Target, a Staphylococcus YozE SAM-like domain-containing protein (possibly a single domain of it): MEKVNFRPAEFAAAYIQTLPHSRKPNEFGSKVAYESYMNERLELYFENFVDAAFYADNRSKENFDDEN

Starting design, an 84-residue minibinder: MSPEEKALRKEIGEGLVDFLAGLLLDMLEDIEEATESPRVKKVVRELIVKLRKEAEEAKPLGFEEIRQAFGRILKNIFKAVDAA

The predicted pose of the binder on its target:
Amino acid sequence: MEKVNFRPAEFAAAYIQTLPHSRKPNEFGSKVAYESYMNERLELYFENFVDAAFYADNRSKENFDDEN
Amino acid sequence: MSPEEKALRKEIGEGLVDFLAGLLLDMLEDIEEATESPRVKKVVRELIVKLRKEAEEAKPLGFEEIRQAFGRILKNIFKAVDAA
Repeated sequence: MEKVNFRPAEFAAAYIQTLPHSRKPNEFGSKVAYESYMNERLELYFENFVDAAFYADNRSKENFDDEN
Repeated sequence: MSPEEKALRKEIGEGLVDFLAGLLLDMLEDIEEATESPRVKKVVRELIVKLRKEAEEAKPLGFEEIRQAFGRILKNIFKAVDAA
């Protein structure tokens, strides 16, 4: 696998883009349902982004320490 | 908190803002495509401009403040679309 020189935040953004894409507004029976869906999605991606970014930072440090 | 940890958190925060703004930008584009209302389309285009400004203002914030800022932005988008 080629080495990837991403900053932790850039890795997190790329990782999250592999997750399922947003559902469209027309897929919902009401504006309230779509708004609720987007609120849940916003919270989910906030948490996953932060977790992925710290995970990537920790993995990078562990690999460098092991190589030394 | 060490200087290295502060720098990492700042970098993550800025990336987080860009990512969440991208999510909401995609949502606004989907709303604009889905509607047949010229008024809603115009409001959505105005909200895209506002979103970019609000995202830049959120970049120096801590994680919790970023979460709360984007929660308010999302709520305000739906209020504006409803009012159109």

The site was mostly helical, with a nonpolar stretch formed by target Y34, M38, L42, Y45, F46, F49, V50 and F54. Binder helices 1 and 3 lay against it and made salt bridges to target R7, K24, K31 and E43. All structures and binding outcomes here were computed, and none was measured. Each round mutated the incumbent, the best design up to that point.

Round 1, L8M+L16V+F78L, came out behind the starting design in the prediction. On binder helix 1, M8 and V16 kept the partners of the leucines they replaced. On helix 3, F78 had rested against target Y34, E35 and M38, whereas L78 reached only E35. Losing that aromatic surface was a plausible cost, though no mutation was tested alone.

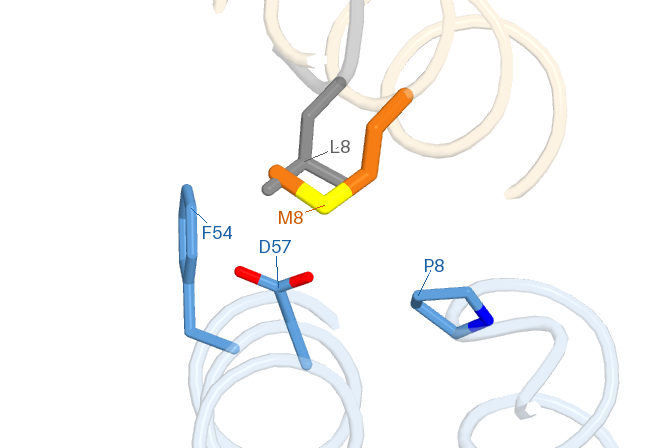
Binder L8M beside target P8, F54 and D57, with the old side chain gray, the new one orange and target residues blue. Here and below, any dashes link polar atoms that lie close in one sampled model; the text counts only contacts that most of the models share.

Round 2, D82E, was predicted to be harmless but no improvement, so the incumbent stayed. Binder D82, at the end of helix 3, had formed a salt bridge with target K31, which the longer glutamate only grazed. That ion pair probably contributed little.

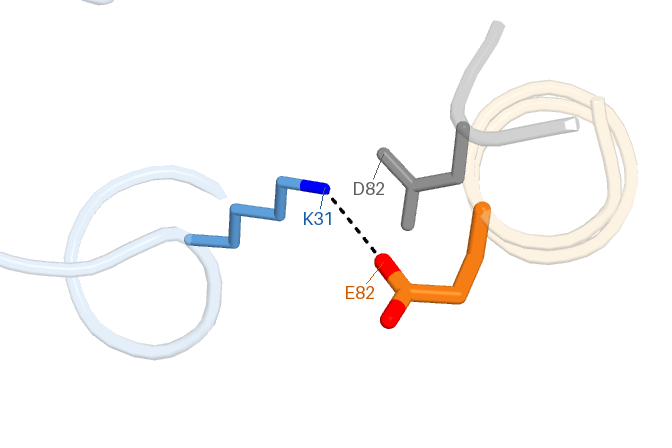
Binder D82E with target K31.

In round 3, L74Y was computed to be unfavorable. The tyrosine on helix 3 kept leucine's contacts with target M38, N39 and L42 and added hydrogen bonds to the backbone of E35 and N39. However, binder L20, L23 and F63 lost touch with target L42, R41 and F46, respectively. The larger ring may have gained its local interactions at the expense of the wider fit.

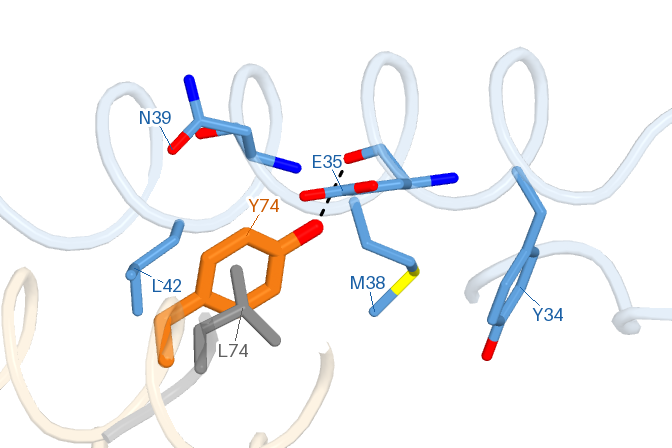
Binder L74Y among target Y34, E35, M38, N39 and L42.

Round 4, L16N, was far inferior by the score. Binder L16 had sat against target F46 and F49, and the variant could not be placed reliably on the target. Burying a polar amide against these rings would likely strip away its water without supplying replacement hydrogen bonds.

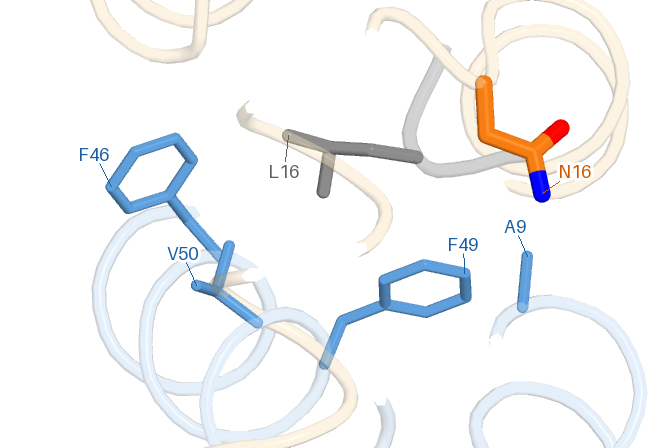
Binder L16N laid onto the earlier design's pose, near target A9, F46, F49 and V50.

With D30I in round 5, the design was predicted to bind more weakly. Binder D30, on helix 1, had touched target loop residues K24 and P25 and paired its charge with K24. Isoleucine retained only P25, while binder I31 and A34 lost their contacts with target Y34 and P25. Removing the charge seemed to loosen this end of the helix.

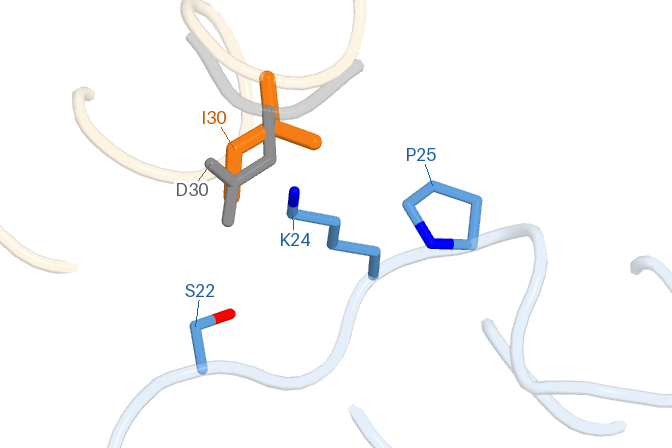
Binder D30I beside target S22, K24 and P25.

Round 6, F19H, came out far ahead in the prediction and became the incumbent. In the middle of helix 1, phenylalanine had contacted target I16, Y45 and F49, whereas histidine contacted A13 and F49. Binder L16 also gained target V50, and binder L20 gained target Y45. A smaller side chain may have let the helix settle more snugly, benefiting its neighbors.

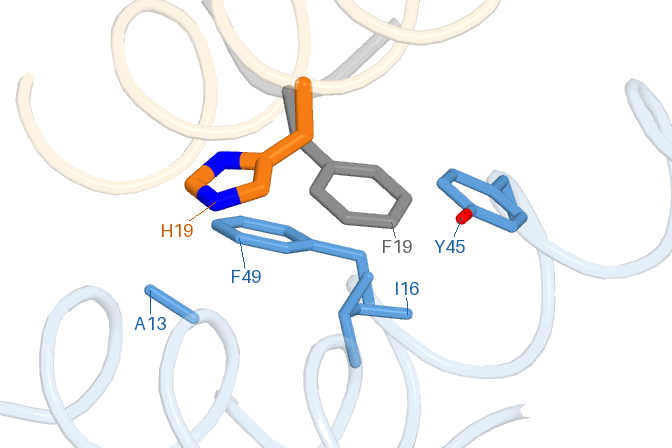
Binder F19H with target A13, I16, Y45 and F49.

Round 7 combined L8D+R9M+R67L and was predicted to be very harmful. No dependable complex emerged. In the incumbent, binder L8 touched target P8 and D57, binder R9 brushed target F54, and binder R67 lay on target F46 while forming a salt bridge with E43. An acid placed near target D57 and the loss of that bridge were both plausible causes, but their effects could not be separated.

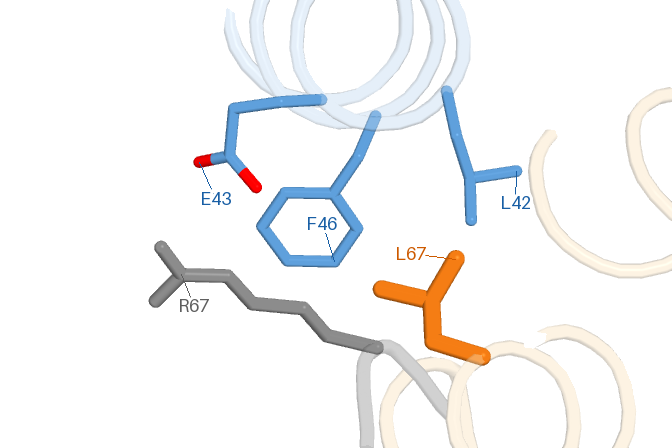
Binder R67L superimposed on the earlier design's pose, with target L42, E43 and F46.

F70E, in round 8, was computed to be strongly unfavorable. Binder F70 on helix 3 had leaned against target L42, and the variant's placement was uncertain. A carboxylate was probably costly to bury there, and it may also have disturbed the binder's own core.

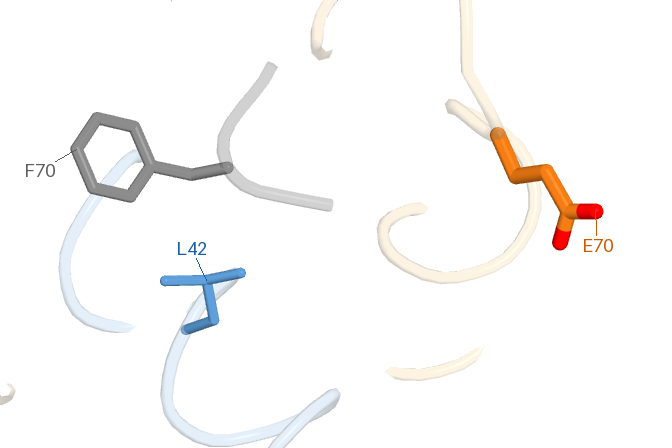
Binder F70E laid onto the earlier design's pose, next to target L42.

Round 9, L8D+L23G+M27R, fell far behind in the prediction and gave no trustworthy binding arrangement. Binder L23 had nestled among target M38, R41, L42 and Y45, and binder M27 against target Y34 and M38. Glycine removes packing surface and tends to destabilize helices, while arginine brought charge to a largely nonpolar patch. With L8D also present, any of the mutations could have been responsible.

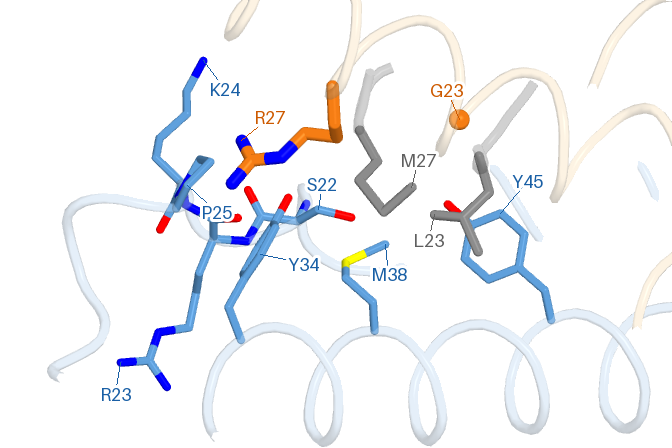
Binder L23G+M27R overlaid on the earlier design's pose, with target residues including P25, Y34, M38 and Y45.

In round 10, D30N was predicted to bind much more weakly. Asparagine kept the contact with target P25 but lost K24, and binder L16 lost target V50. Because the amide is nearly the same size as aspartate, this result and D30I together suggested that the negative charge mattered.

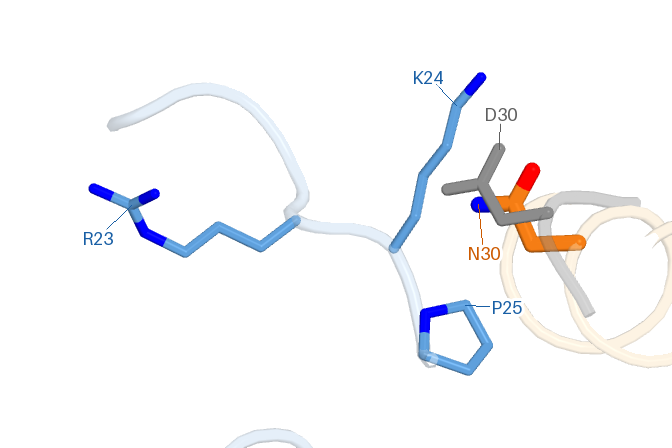
Binder D30N beside target R23, K24 and P25.

Round 11, F63L, was superior by the score and was carried forward with F19H. Near the start of helix 3, the incumbent's phenylalanine had touched target F46 and F54, whereas leucine touched V50 and F54. Binder E11 gained a hydrogen bond to the backbone of target A9, although binder L20 lost target F46. The smaller hydrophobic residue may have allowed a useful adjustment at this end of the interface.

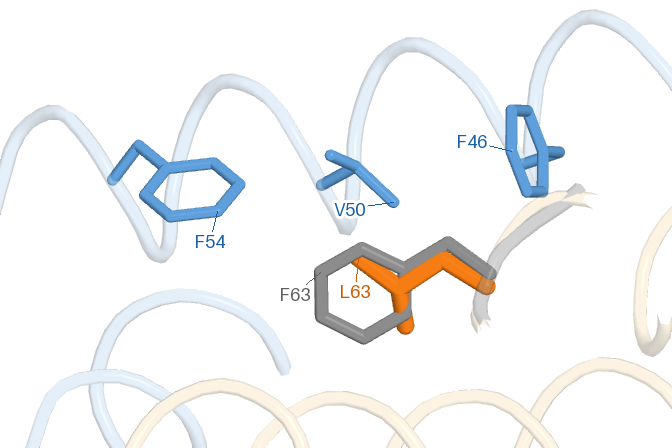
Binder F63L with target F46, V50 and F54.

Round 12 tested L8Y, which came out far behind in the prediction. Binder L8 had fitted against target P8, F54 and D57. No reliable structure of the variant complex was available to explain the result, but the long phenolic side chain may have been hard to accommodate.

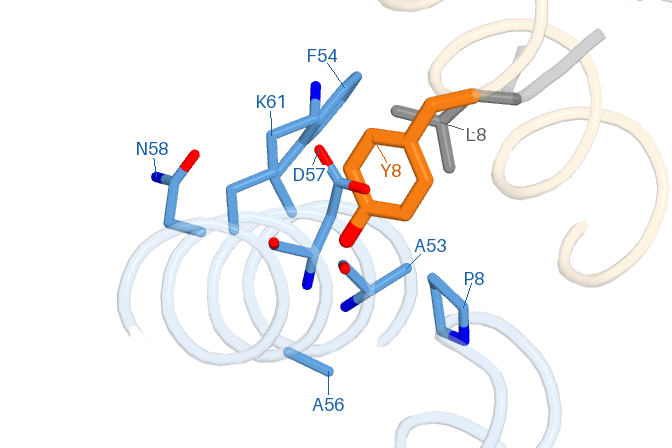
Binder L8Y laid onto the earlier design's pose, with target residues including P8, A53, F54 and D57.

Round 13 tested L8F, which was computed to be unfavorable. The ring kept leucine's partners, but binder I12 exchanged target F54 for P8 and A9, and binder E11 lost its hydrogen bond to target A9. Together with L8Y, this suggested that aromatic bulk at position 8 disturbed the local fit, with tyrosine's hydroxyl perhaps adding to the cost.

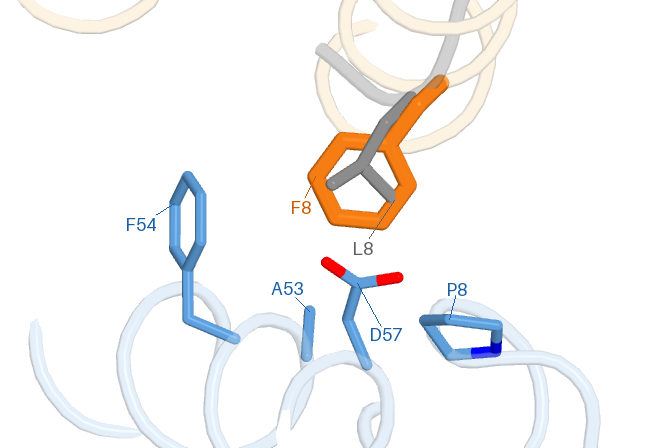
Binder L8F among target P8, A53, F54 and D57.

In round 14, R9Y+G13A+H19V was predicted to be helpful, and these mutations joined F63L in the incumbent. Binder Y9 lay against target F54, which arginine had only skimmed. Binder V19 kept histidine's contacts with target A13 and F49, so those contacts did not require an imidazole. The binder's new A13 made no lasting target contact, though alanine could have stabilized helix 1 relative to glycine. The gain could not be assigned to any one mutation.

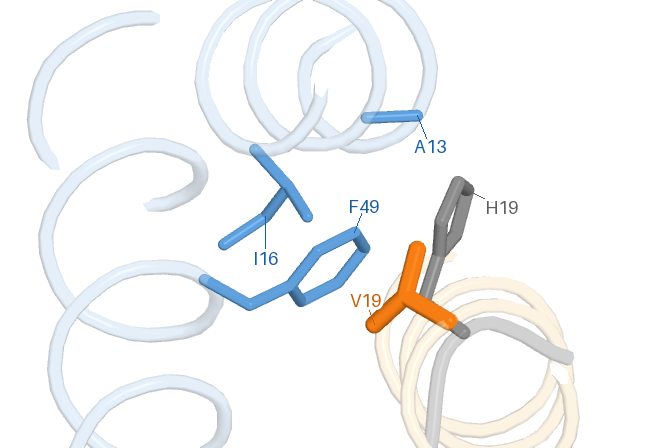
Binder H19V with target A13, I16 and F49.

Round 15, L23I+K75H+F78M, was markedly inferior by the score. Binder I23 kept target L42 and Y45 but lost M38 and R41. Binder M78 traded target M38 for K31, and binder H75 formed a hydrogen bond to target E35, which lysine had scarcely reached. Other contacts appeared, but binder V19 lost target A13 and binder F70 lost target L42. Poorer coverage of target M38 was one possible explanation for the combined result.

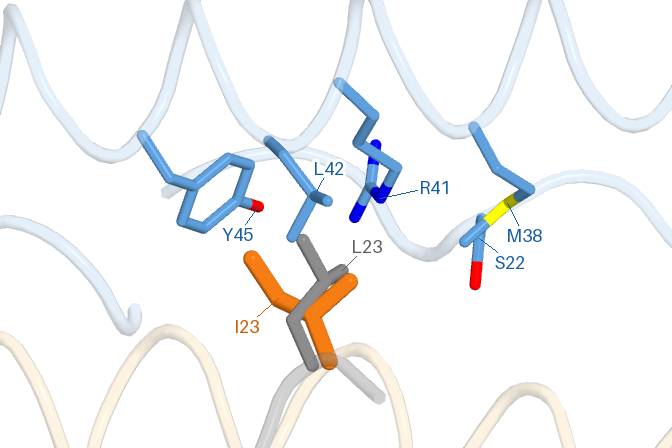
Binder L23I among target S22, M38, R41, L42 and Y45.

Round 16, L20Y+M27W+F78W, was predicted to bind far more weakly. Binder Y20 added a hydrogen bond to the backbone of target L42. Binder W27 left target Y34, reached R41 and L42, and hydrogen-bonded to S22, while binder W78 added target K31. Meanwhile, binder L23 lost target M38 and binder F70 lost target L42. The enlarged side chains may together have crowded the central packing at a cost the new bonds could not repay.

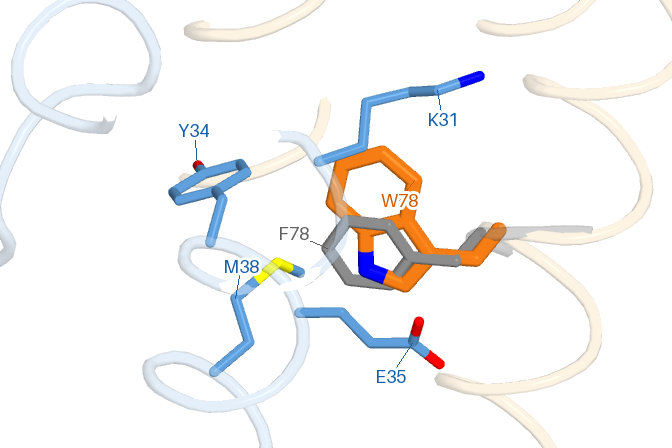
Binder F78W beside target K31, Y34, E35 and M38.

The best design overall was that of round 14, carrying R9Y+G13A+F19V+F63L relative to the start. It came out far ahead of the starting design in the prediction, with a confidently modelled interface.

Final design: MSPEEKALYKEIAEGLVDVLAGLLLDMLEDIEEATESPRVKKVVRELIVKLRKEAEEAKPLGLEEIRQAFGRILKNIFKAVDAA

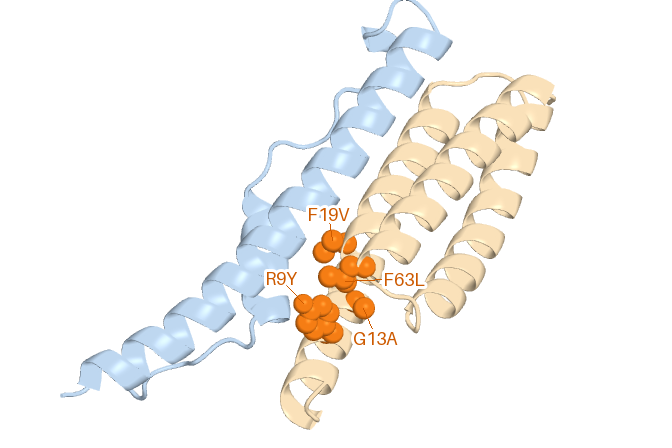
The whole final complex, with the target pale blue, the binder pale orange and the side chains that differ from the start as orange spheres.

Taken together, the predictions favored a closely fitted hydrophobic face across two binder helices. Binder L8 and I12 covered the region around target F54, and binder L16 met target F46 and F49. Binder L20, L23, M27, F70, L74 and F78 covered the patch around target Y34, M38, L42 and Y45. Leucine was preferred to the aromatics tried at binder positions 8 and 63, and position 19 favored something smaller than phenylalanine. Binder Y9, A13 and V19 were supported only as a group.

At the edges, the predictions favored aspartate at binder position 30, although its salt bridge to target K24 was absent from the final model, leaving the reason uncertain. Binder R67 retained its bridge to target E43 but was never tested alone, and binder position 82 accepted either acid. The predictions argued against a polar amide at binder position 16, an acid at 70, and aromatic bulk at 8 or 74. Variants that gained hydrogen bonds while losing central packing around target M38 or L42 were all computed to be unfavorable.